The target is the ArsR-type helix-turn-helix domain of MJ0774 from Methanocaldococcus jannaschii: LTKIDEKVVKEAMHSLGISVGHQILNHLTPAQSEIVRAMAELGGSATVTQLAEYLKKSPSTIGTHLSDIYEMGYIYKEREGNNVYYKLSKELRDVLIGEDDELEM

The starting binder is an antibody Fv: VH: QVQLVQSGAEVKKPGASVKVSCKASGYTFTGPYIHWVRQAPGQGLEWMGRIDTESGSTKYAPRLQDRVTMTRDTSTSTVYMELSSLRSEDTAVYYCARGSPRSPYYGYYFAYWGQGTTVTVSS VL: DVVMTQSPLSLPVTLGQPASISCKSSQSLVDVYGDSYVNWFQQRPGQSPRRLIYKVSNRSSGVPDRFSGSGSGTDFTLKISRVEAEDVGVYYCMQGTQLPATFGQGTRLEIK

Predicted complex (target, then binder):
């Protein structure tokens, strides 16, 4: 591939990932969307406690929503000691953050 | 064209408040965050906070949290930043800047800035 | 808060020569996916900041290719391959990986 061809291929692969992320977001309720947005702002990974503090909501409410999102297959769990970290897929994180804010010009 | 147009310069006395507006055009107003950044004379840039234009949810820099309030009016596509209990060190140019528009969600990319509003706090 | 430290703070450059500005963060800016949200801005005299670079190395639309960004971890660099008169101004790095977003102190670029 030439340098131009590499750029075109890279942009096409990125656009495919964005499309997958948008499909995931279309299946979330407004409450679930709020949580995944907060996860993105926190760097893509968060505990129930971190999200509850960030969103100013009860940990039990946050935990219930996270469990539902997890069961849908849209986020991952990682356990570190007694803490459970929920983590966005890279595709969903990229959609939530937005890679190029100039595309709507 | 994406534009952020801010209200005009203000001169205030210590202890007063100032409210600066930032009117957005050229894109769908609800969605991208609007951020506020200030710059004291001869100094660098300081992030003040951001507002989610869809929900109205805010986050502020800890140093300013007790004195800053951000609101938005979706009917006029305008964001407001109010800073209370003004001090001489609040003399600065205040900028609004837009976060990511491509996702309905958020990032700190700041491709678009308002023209700035000079606020002078003097006795 | 993440502290962003720029060097040099003052950068006199001869027209046509390269310039390099360093920005160091007080902690790693690599997120859980391996990305860093470091941006570079140019502020010409009397103007609003203009974004040059986003996400370490991506050039904003309309920014000349003489501007490039690089770095990882805690060390980030903005380079101008050949300085032109229009490049006079103050350059800022910014991190957006962690709240609150924080800026470097600025580097004033001047023509000798």
């Amino acid at each position: 591939l030439t340098k131009i061809d590499e750029k075109v291929v890279k942009e096409a692969m990125h656009s495919l990932g964005i499309s997958v992320g948008h499909q995931i977001l279309n299946h979330l309720t407004p409450a679930q969307s709020e949580i995944v947005r907060a996860m993105a702002e926190l760097g893509g990974s968060a505990t129930v406690t971190q999200l509850a503090e960030y969103l100013k909501k009860s940990p039990s409410t946050i935990g219930t929503h996270l469990s539902d999102i997890y069961e849908m297959g849209y986020i991952y769990k990682e356990r570190e000691g007694n803490n459970v970290y929920y983590k966005l897929s890279k595709e969903l994180r990229d959609v939530l953050i937005g890679e190029d804010d100039e595309l709507e010009m | 064209q994406v534009q952020l147009v801010q209200s005009g310069a203000e001169v205030k006395k210590p202890g007063a408040s100032v409210k600066v507006s930032c009117k957005a055009s050229g894109y769908t107003f609800t969605g991208p965050y609007i951020h506020w950044v200030r710059q004291a004379p001869g100094q660098g840039l300081e992030w003040m906070g951001r507002i989610d234009t869809e929900s109205g949810s805010t986050k502020y820099a800890p140093r300013l949290q007790d004195r800053v309030t951000m609101t938005r009016d979706t009917s006029t596509s305008t964001v407001y930043m109010e800073l209370s209990s003004l001090r001489s060190e609040d003399t600065a140019v205040y900028y609004c800047a837009r976060g990511s528009p491509r996702s309905p969600y958020y990032g700190y990319y700041f491709a678009y800035w308002g023209q700035g509003t000079t606020v002078t706090v003097s006795s | 808060d993440v502290v962003m430290t720029q060097s040099p703070l003052s950068l006199p450059v001869t027209l046509g020569q390269p310039a390099s500005i360093s920005c160091k963060s007080s902690q790693s800016l690599v997120d859980v996916y391996g990305d860093s949200y470091v941006n570079w801005f140019q502020q010409r005299p009397g103007q609003s900041p203009r974004r040059l670079i986003y996400k370490v190395s991506n050039r904003s639309s309309g920014v000349p290719d003489r501007f490039s960004g690089s770095g990882s971890g805690t060390d980030f660099t903005l380079k101008i391959s050949r300085v032109e008169a229009e490049d006079v101004g103050v350059y800022y790095c910014m991190q957006g990986t962690q709240l609150p977003a924080t800026f470097g102190q600025g580097t004033r670029l001047e023509i000798k």

The site comprises helical residues, including Arg37, Glu41, Leu96 and Ile97, a short strand, and loops that include an acidic tail from Glu99 to Glu104. Numbering is sequential along each chain. Binder residues are marked heavy or light, and all others belong to the target.

All structures and mutation effects here are predicted by computation, not measured. Each mutant is built on and compared with the reference, the best design so far.

## Mutant 1

Heavy Arg50Leu/Arg102Lys/Ala111Lys and light Val32Glu alter three loops of the starting design, whose placement is too uncertain to assign contacts. The predicted interface is less stable. The mutant cannot be placed reliably either, so the cause is unknown.

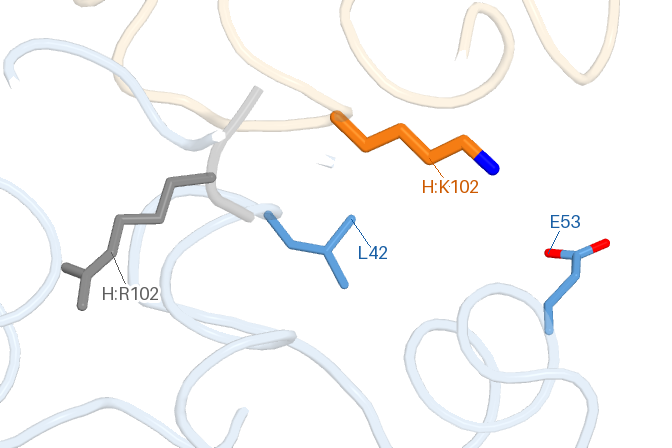
Heavy Arg102Lys with Leu42 and Glu53, the old binder overlaid on the new pose, showing the old side chain in gray, the new in orange and target residues in blue. Here and below, any dashes link polar atoms that lie close in one sampled model; the description keeps to bonds found in a majority of the models.

## Mutant 2

Heavy Ser100Lys puts a long, positive side chain in CDR-H3, replacing a serine with no assignable partners. Predicted binding weakens. The docking remains uncertain and offers no explanation.

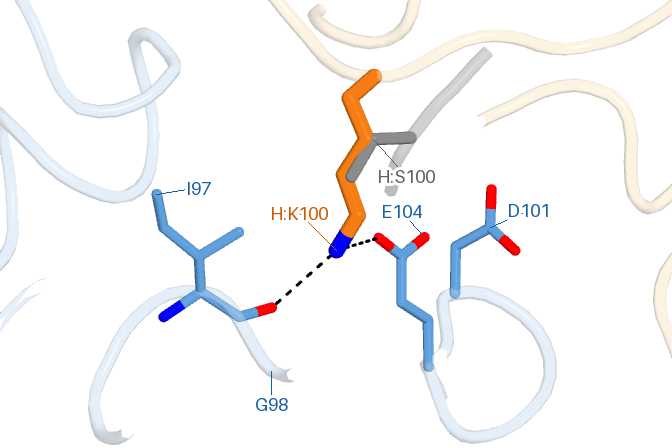
Heavy Ser100Lys with Ile97, Gly98, Asp101 and Glu104, the old binder overlaid on the new pose.

## Mutant 3

Heavy Pro104Ala removes a backbone constraint from CDR-H3, again with no known contacts. Predicted affinity roughly matches the reference. No clear binding mode emerges, and the proline stays.

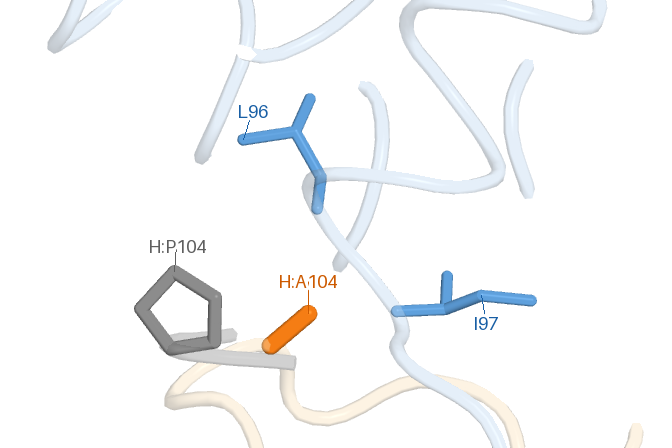
Heavy Pro104Ala with Leu96 and Ile97, the old binder overlaid on the new pose.

## Mutant 4

Heavy Tyr105Leu exchanges an aromatic ring, its partners undefined, for an aliphatic side chain. The computed result is probably a regression. With no dependable structure, the reason stays open, and the starting design remains the reference.

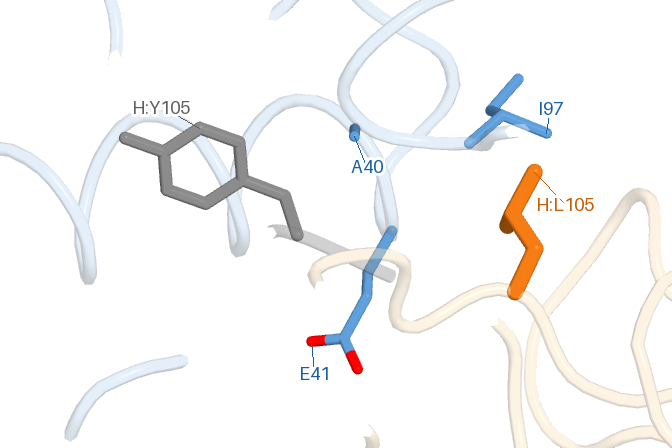
Heavy Tyr105Leu with Ala40, Glu41 and Ile97, the old binder overlaid on the new pose.

## Mutant 5

Heavy Tyr105Thr replaces the same tyrosine with a small, polar, branched residue. The modelled interface is more stable, and this mutant becomes the reference.

The binder now takes a defined position, with the threonine lying against Leu96 and hydrogen bonding to the backbone of Leu96 and Ile97. In this loop, a hydroxyl held close to the main chain may satisfy backbone groups in a way that leucine and the much longer tyrosine cannot.

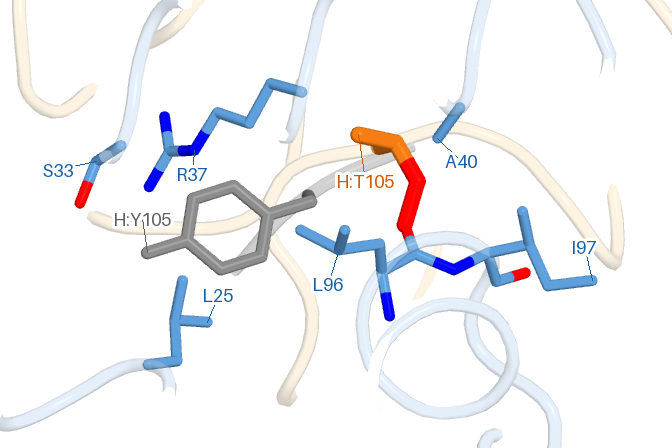
Heavy Tyr105Thr with Arg37, Ala40, Leu96 and Ile97.

## Mutant 6

Heavy Thr105Leu/Tyr106Pro/Gly107Lys/Tyr108Pro rewrites a stretch of CDR-H3. Besides the threonine's contacts, heavy Tyr106 bonds to the Glu41 backbone, heavy Gly107 makes a main-chain hydrogen bond with Ile97, and heavy Tyr108 grazes Ile97.

Binding is predicted to weaken, and the defined placement is lost. Proline lacks an amide hydrogen, and replacing glycine restricts the backbone, so the loop may no longer fit. No mutation can be blamed individually.

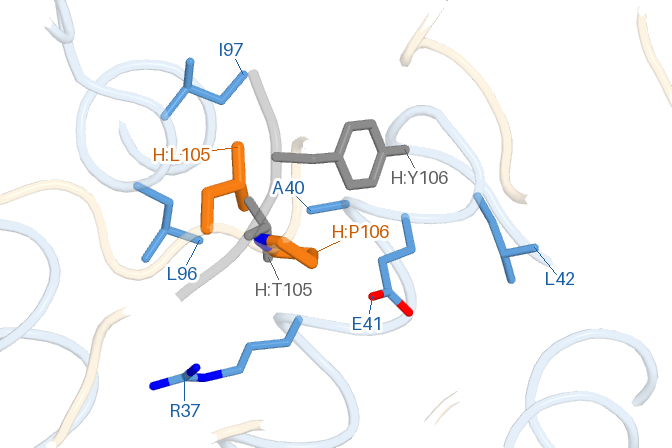
Heavy Thr105Leu/Tyr106Pro with Arg37, Glu41, Leu96 and Ile97.

## Mutant 7

Heavy Thr105Tyr is combined with light Val30Leu/Tyr37Phe/Gln98Tyr. The threonine holds Leu96 and Ile97, light Tyr37 rests on Ile97, and the other two make no lasting contact. Computed affinity is about level with the reference, which is retained.

The binder shifts. Heavy Tyr105 meets Ala40 and Glu41, light Phe37 has no steady partner, and light Asp35 loses its salt bridge to Lys90. New heavy-chain contacts with the tail may offset the losses. The value of a residue at heavy 105 appears to depend on its surroundings.

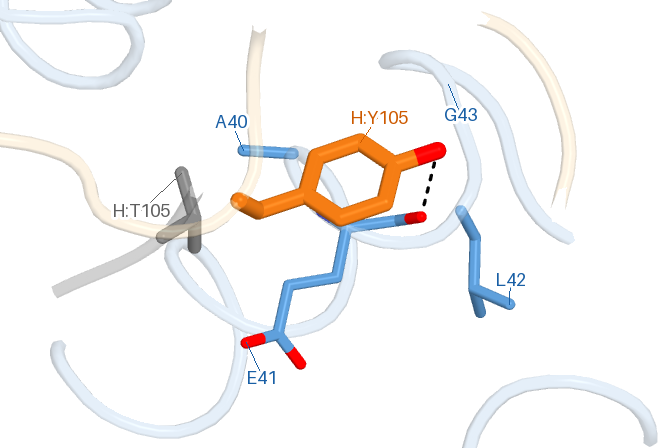
Heavy Thr105Tyr with Ala40, Glu41, Leu42 and Gly43, the old binder overlaid on the new pose.

## Mutant 8

Heavy Thr105Leu/Tyr106Val/Tyr108Lys and light Tyr37Ile change residues that together touch Glu41, Leu96 and Ile97. The prediction is an improvement, and all four mutations pass into the new reference.

Heavy Leu105 lies against Arg37 and Leu96. Heavy Val106 nestles among Arg37, Glu41, Leu96 and Ile97, pairing its backbone with that of Leu96. Heavy Lys108 pairs likewise with Ile97 and also hydrogen bonds to the backbone of Ala40 and Glu41. Light Ile37 keeps the Ile97 contact, although light Arg51 loses a salt bridge to Glu102.

Smaller aliphatic side chains plausibly let the loop lie closely along the hydrophobic patch, while lysine suits the carbonyls near a helix end. Credit belongs to the combination, especially as leucine alone at heavy 105 probably harms the starting design.

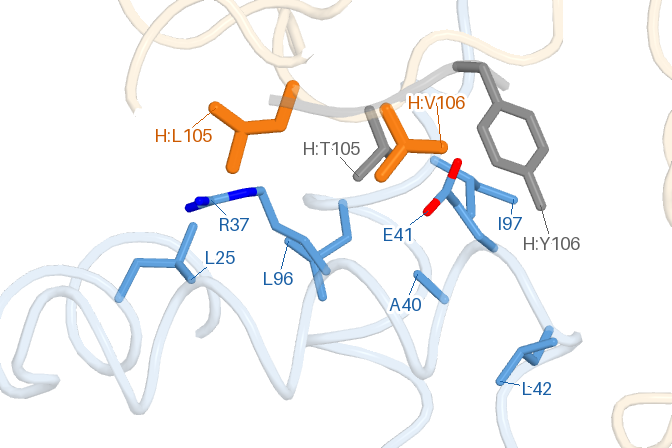
Heavy Thr105Leu/Tyr106Val with Arg37, Ala40, Glu41, Leu96 and Ile97.

## Mutant 9

Light Ile37Trp enlarges a CDR-L1 residue that touches Ile97. The interface is predicted to be less stable.

Tryptophan reaches Arg93, Ile97 and Glu99, and the heavy chain gains tail contacts. However, heavy Tyr33 loses its hydrogen bond to Glu41, and heavy Lys108 loses those to Ala40 and Glu41. The bulky ring may ease the heavy chain away from that helix.

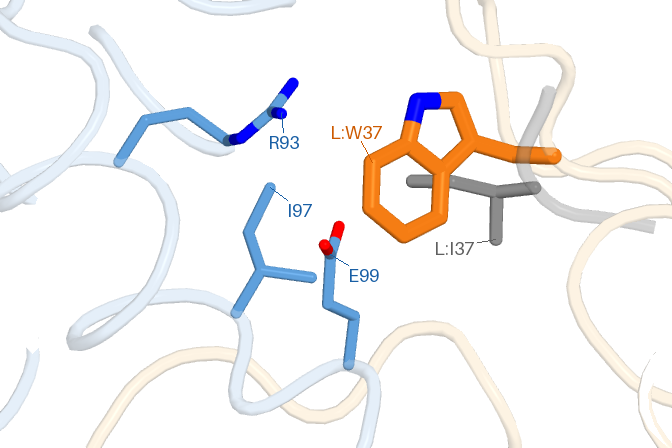
Light Ile37Trp with Arg93, Ile97 and Glu99.

## Mutant 10

Light Leu99His puts a polar ring in CDR-L3, where leucine touches Glu41, Leu42 and Tyr54. Modelled binding holds steady, and the reference is unchanged.

Histidine keeps only Tyr54, and heavy Tyr33 loses its bond to Glu41. New hydrogen bonds from heavy Ser57 to Glu34 and from heavy Ser100 to the Glu99 backbone may compensate.

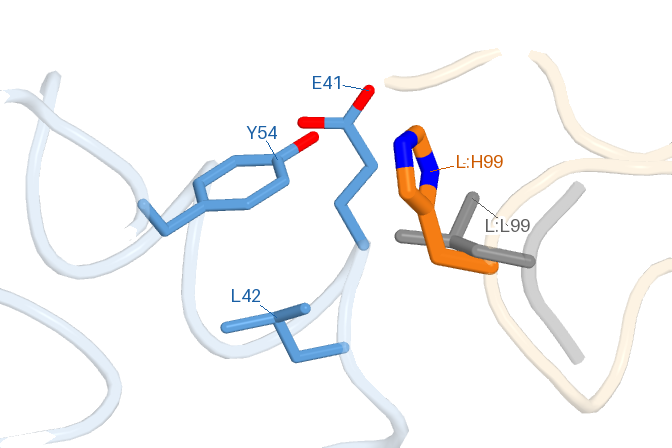
Light Leu99His with Glu41, Leu42 and Tyr54.

## Mutant 11

Heavy Tyr33Glu/Lys59Trp/Gly107Lys accompanies light Val32Leu. In the reference, heavy Tyr33 bonds to Glu41, heavy Lys59 bonds to the Tyr54 backbone, heavy Gly107 brushes Leu96 and Ile97, and light Val32 leans on Lys87. Predicted affinity falls far below the reference.

The binder no longer docks convincingly. Glutamate may be repelled by Glu41, and lysine may not fit in place of glycine, but neither mutation is tested alone.

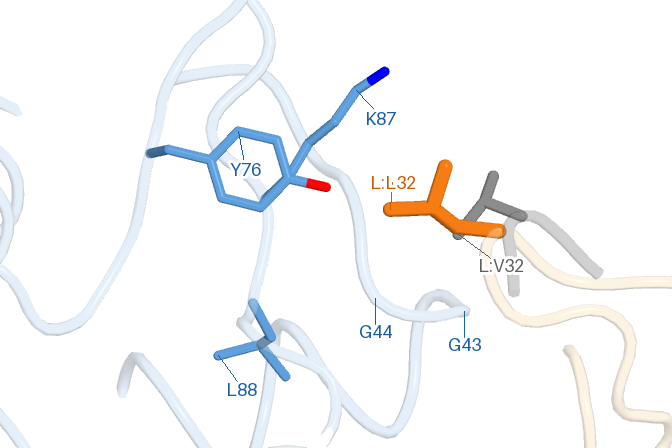
Light Val32Leu with Gly43, Gly44, Tyr76, Lys87 and Leu88.

## Mutant 12

Heavy Lys108Tyr restores the original residue where lysine links the backbones of Ala40, Glu41 and Ile97. The prediction points to a probable regression.

Tyrosine touches and hydrogen bonds to Glu41 only, and heavy Tyr109 also leaves Ile97. Lysine's likely advantage is that it ties two helices to the loop at once.

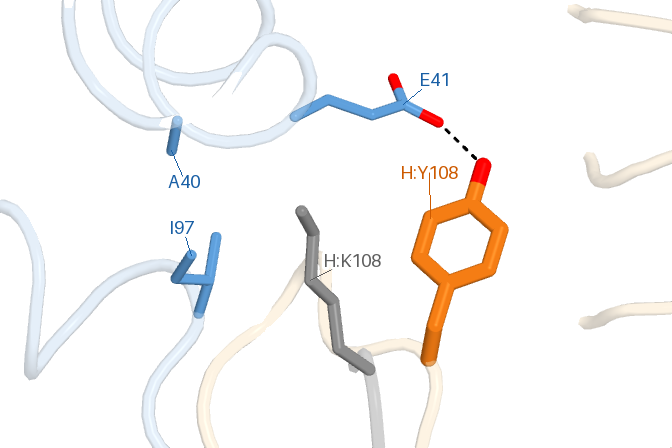
Heavy Lys108Tyr with Ala40, Glu41 and Ile97.

## Mutant 13

Heavy Tyr109Asn removes a CDR-H3 ring that lies across Ile97, Gly98 and Glu99. The computed interface is less stable.

Asparagine bonds to the Gly98 backbone, while heavy Lys108 loses its bonds to Ala40 and Glu41 and its packing against Ile97. The ring probably both covers the start of the tail and helps position its neighbour.

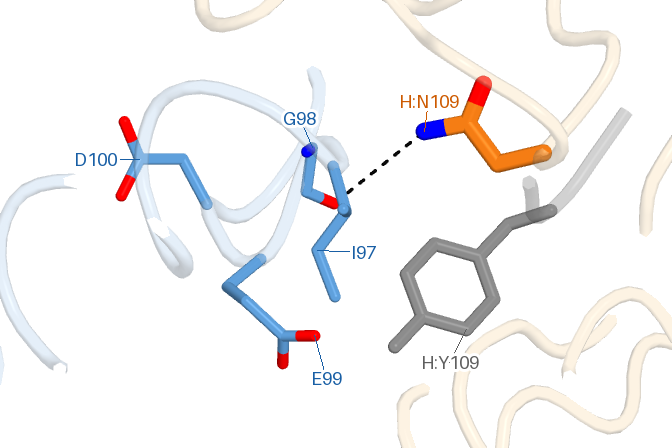
Heavy Tyr109Asn with Ile97, Gly98, Glu99 and Asp100.

## Mutant 14

Heavy Val106Tyr returns a large ring to the position among Arg37, Glu41, Leu96 and Ile97. Binding is expected to weaken.

The binder shifts, and tyrosine bonds to the backbone of Ala40, Glu41 and Leu42 while giving up Leu96 and Ile97. Heavy Tyr33 and heavy Lys108 lose hydrogen bonds, although heavy Arg98 gains a salt bridge to Asp101. Compact valine seems better suited to the space between the helices.

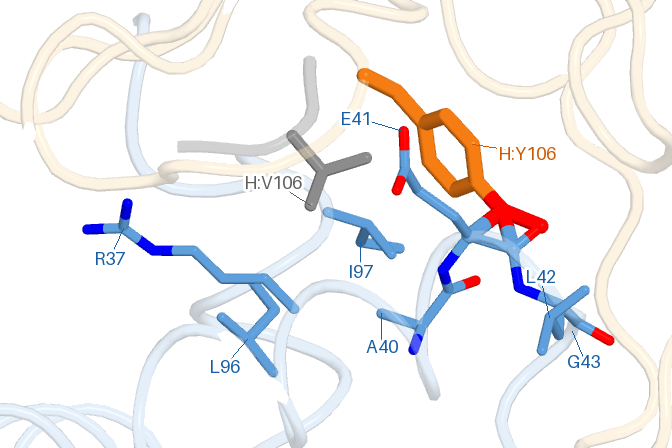
Heavy Val106Tyr with Arg37, Ala40, Glu41, Leu42, Leu96 and Ile97.

## Mutant 15

Heavy Ser100Ala removes the hydroxyl from a residue that only skims Gly98 and Asp100. Predicted affinity increases slightly, and the mutation is kept.

Alanine rests against Asp101, while heavy Ser103 leaves Gly98. A somewhat closer fit to the tail is possible, but these contacts do not clearly explain the gain.

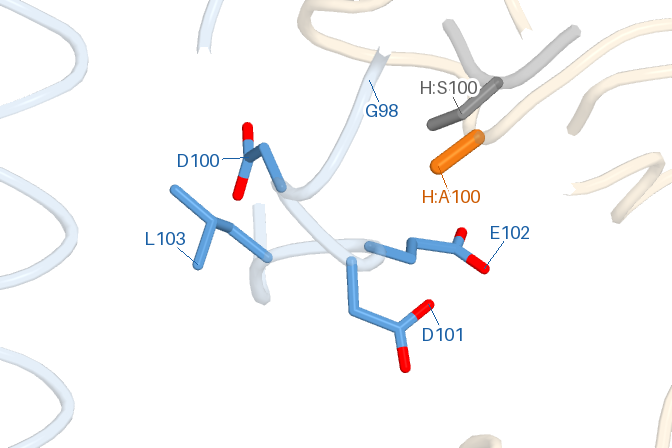
Heavy Ser100Ala with Gly98, Asp100, Asp101, Glu102 and Leu103.

## The resulting design

Mutant 15 is the best overall, carrying heavy Ser100Ala/Tyr105Leu/Tyr106Val/Tyr108Lys and light Tyr37Ile. It is predicted to bind far better than the starting design, with moderate confidence in the modelled interface.

Its sequence is: VH: QVQLVQSGAEVKKPGASVKVSCKASGYTFTGPYIHWVRQAPGQGLEWMGRIDTESGSTKYAPRLQDRVTMTRDTSTSTVYMELSSLRSEDTAVYYCARGAPRSPLVGKYFAYWGQGTTVTVSS VL: DVVMTQSPLSLPVTLGQPASISCKSSQSLVDVYGDSIVNWFQQRPGQSPRRLIYKVSNRSSGVPDRFSGSGSGTDFTLKISRVEAEDVGVYYCMQGTQLPATFGQGTRLEIK

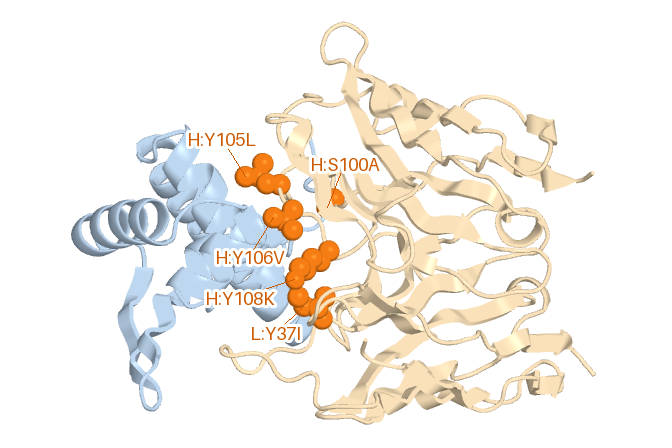
The final complex, with the target in pale blue, the binder in pale orange and side chains that differ from the start as orange spheres.

## What this target wants

The predictions favor a CDR-H3 that pairs with the backbone of Leu96 and Ile97 while reaching Arg37, Ala40 and Glu41. Single mutations support compact valine at heavy 106, an aromatic ring at heavy 109 and, less certainly, lysine at heavy 108. Heavy 105 depends on context, with threonine favored in the original loop and leucine accommodated in the remodelled one. A small residue suits heavy 100, and a medium hydrophobic one suits light 37.

Around this core, the model matches charges locally, although these pairings are not tested individually. Heavy Arg50 meets Glu41 alongside a hydrogen bond from heavy Tyr33, heavy Asp52 and heavy Glu54 meet Arg37, and light Lys55 meets Glu99. Light Asp31 and light Asp35 engage the basic patch of Lys90 and Arg93, against which light Tyr33 also lies.

The predictions disfavor tryptophan at light 37, tyrosine at heavy 106 in the remodelled loop, asparagine at heavy 109 and, in the starting design, lysine at heavy 100. Combined mutants also cast doubt on prolines at heavy 106 and 108, lysine at heavy 107 and an acid at heavy 33. New peripheral contacts are generally a poor exchange for the loop's hydrogen bonds to the target backbone.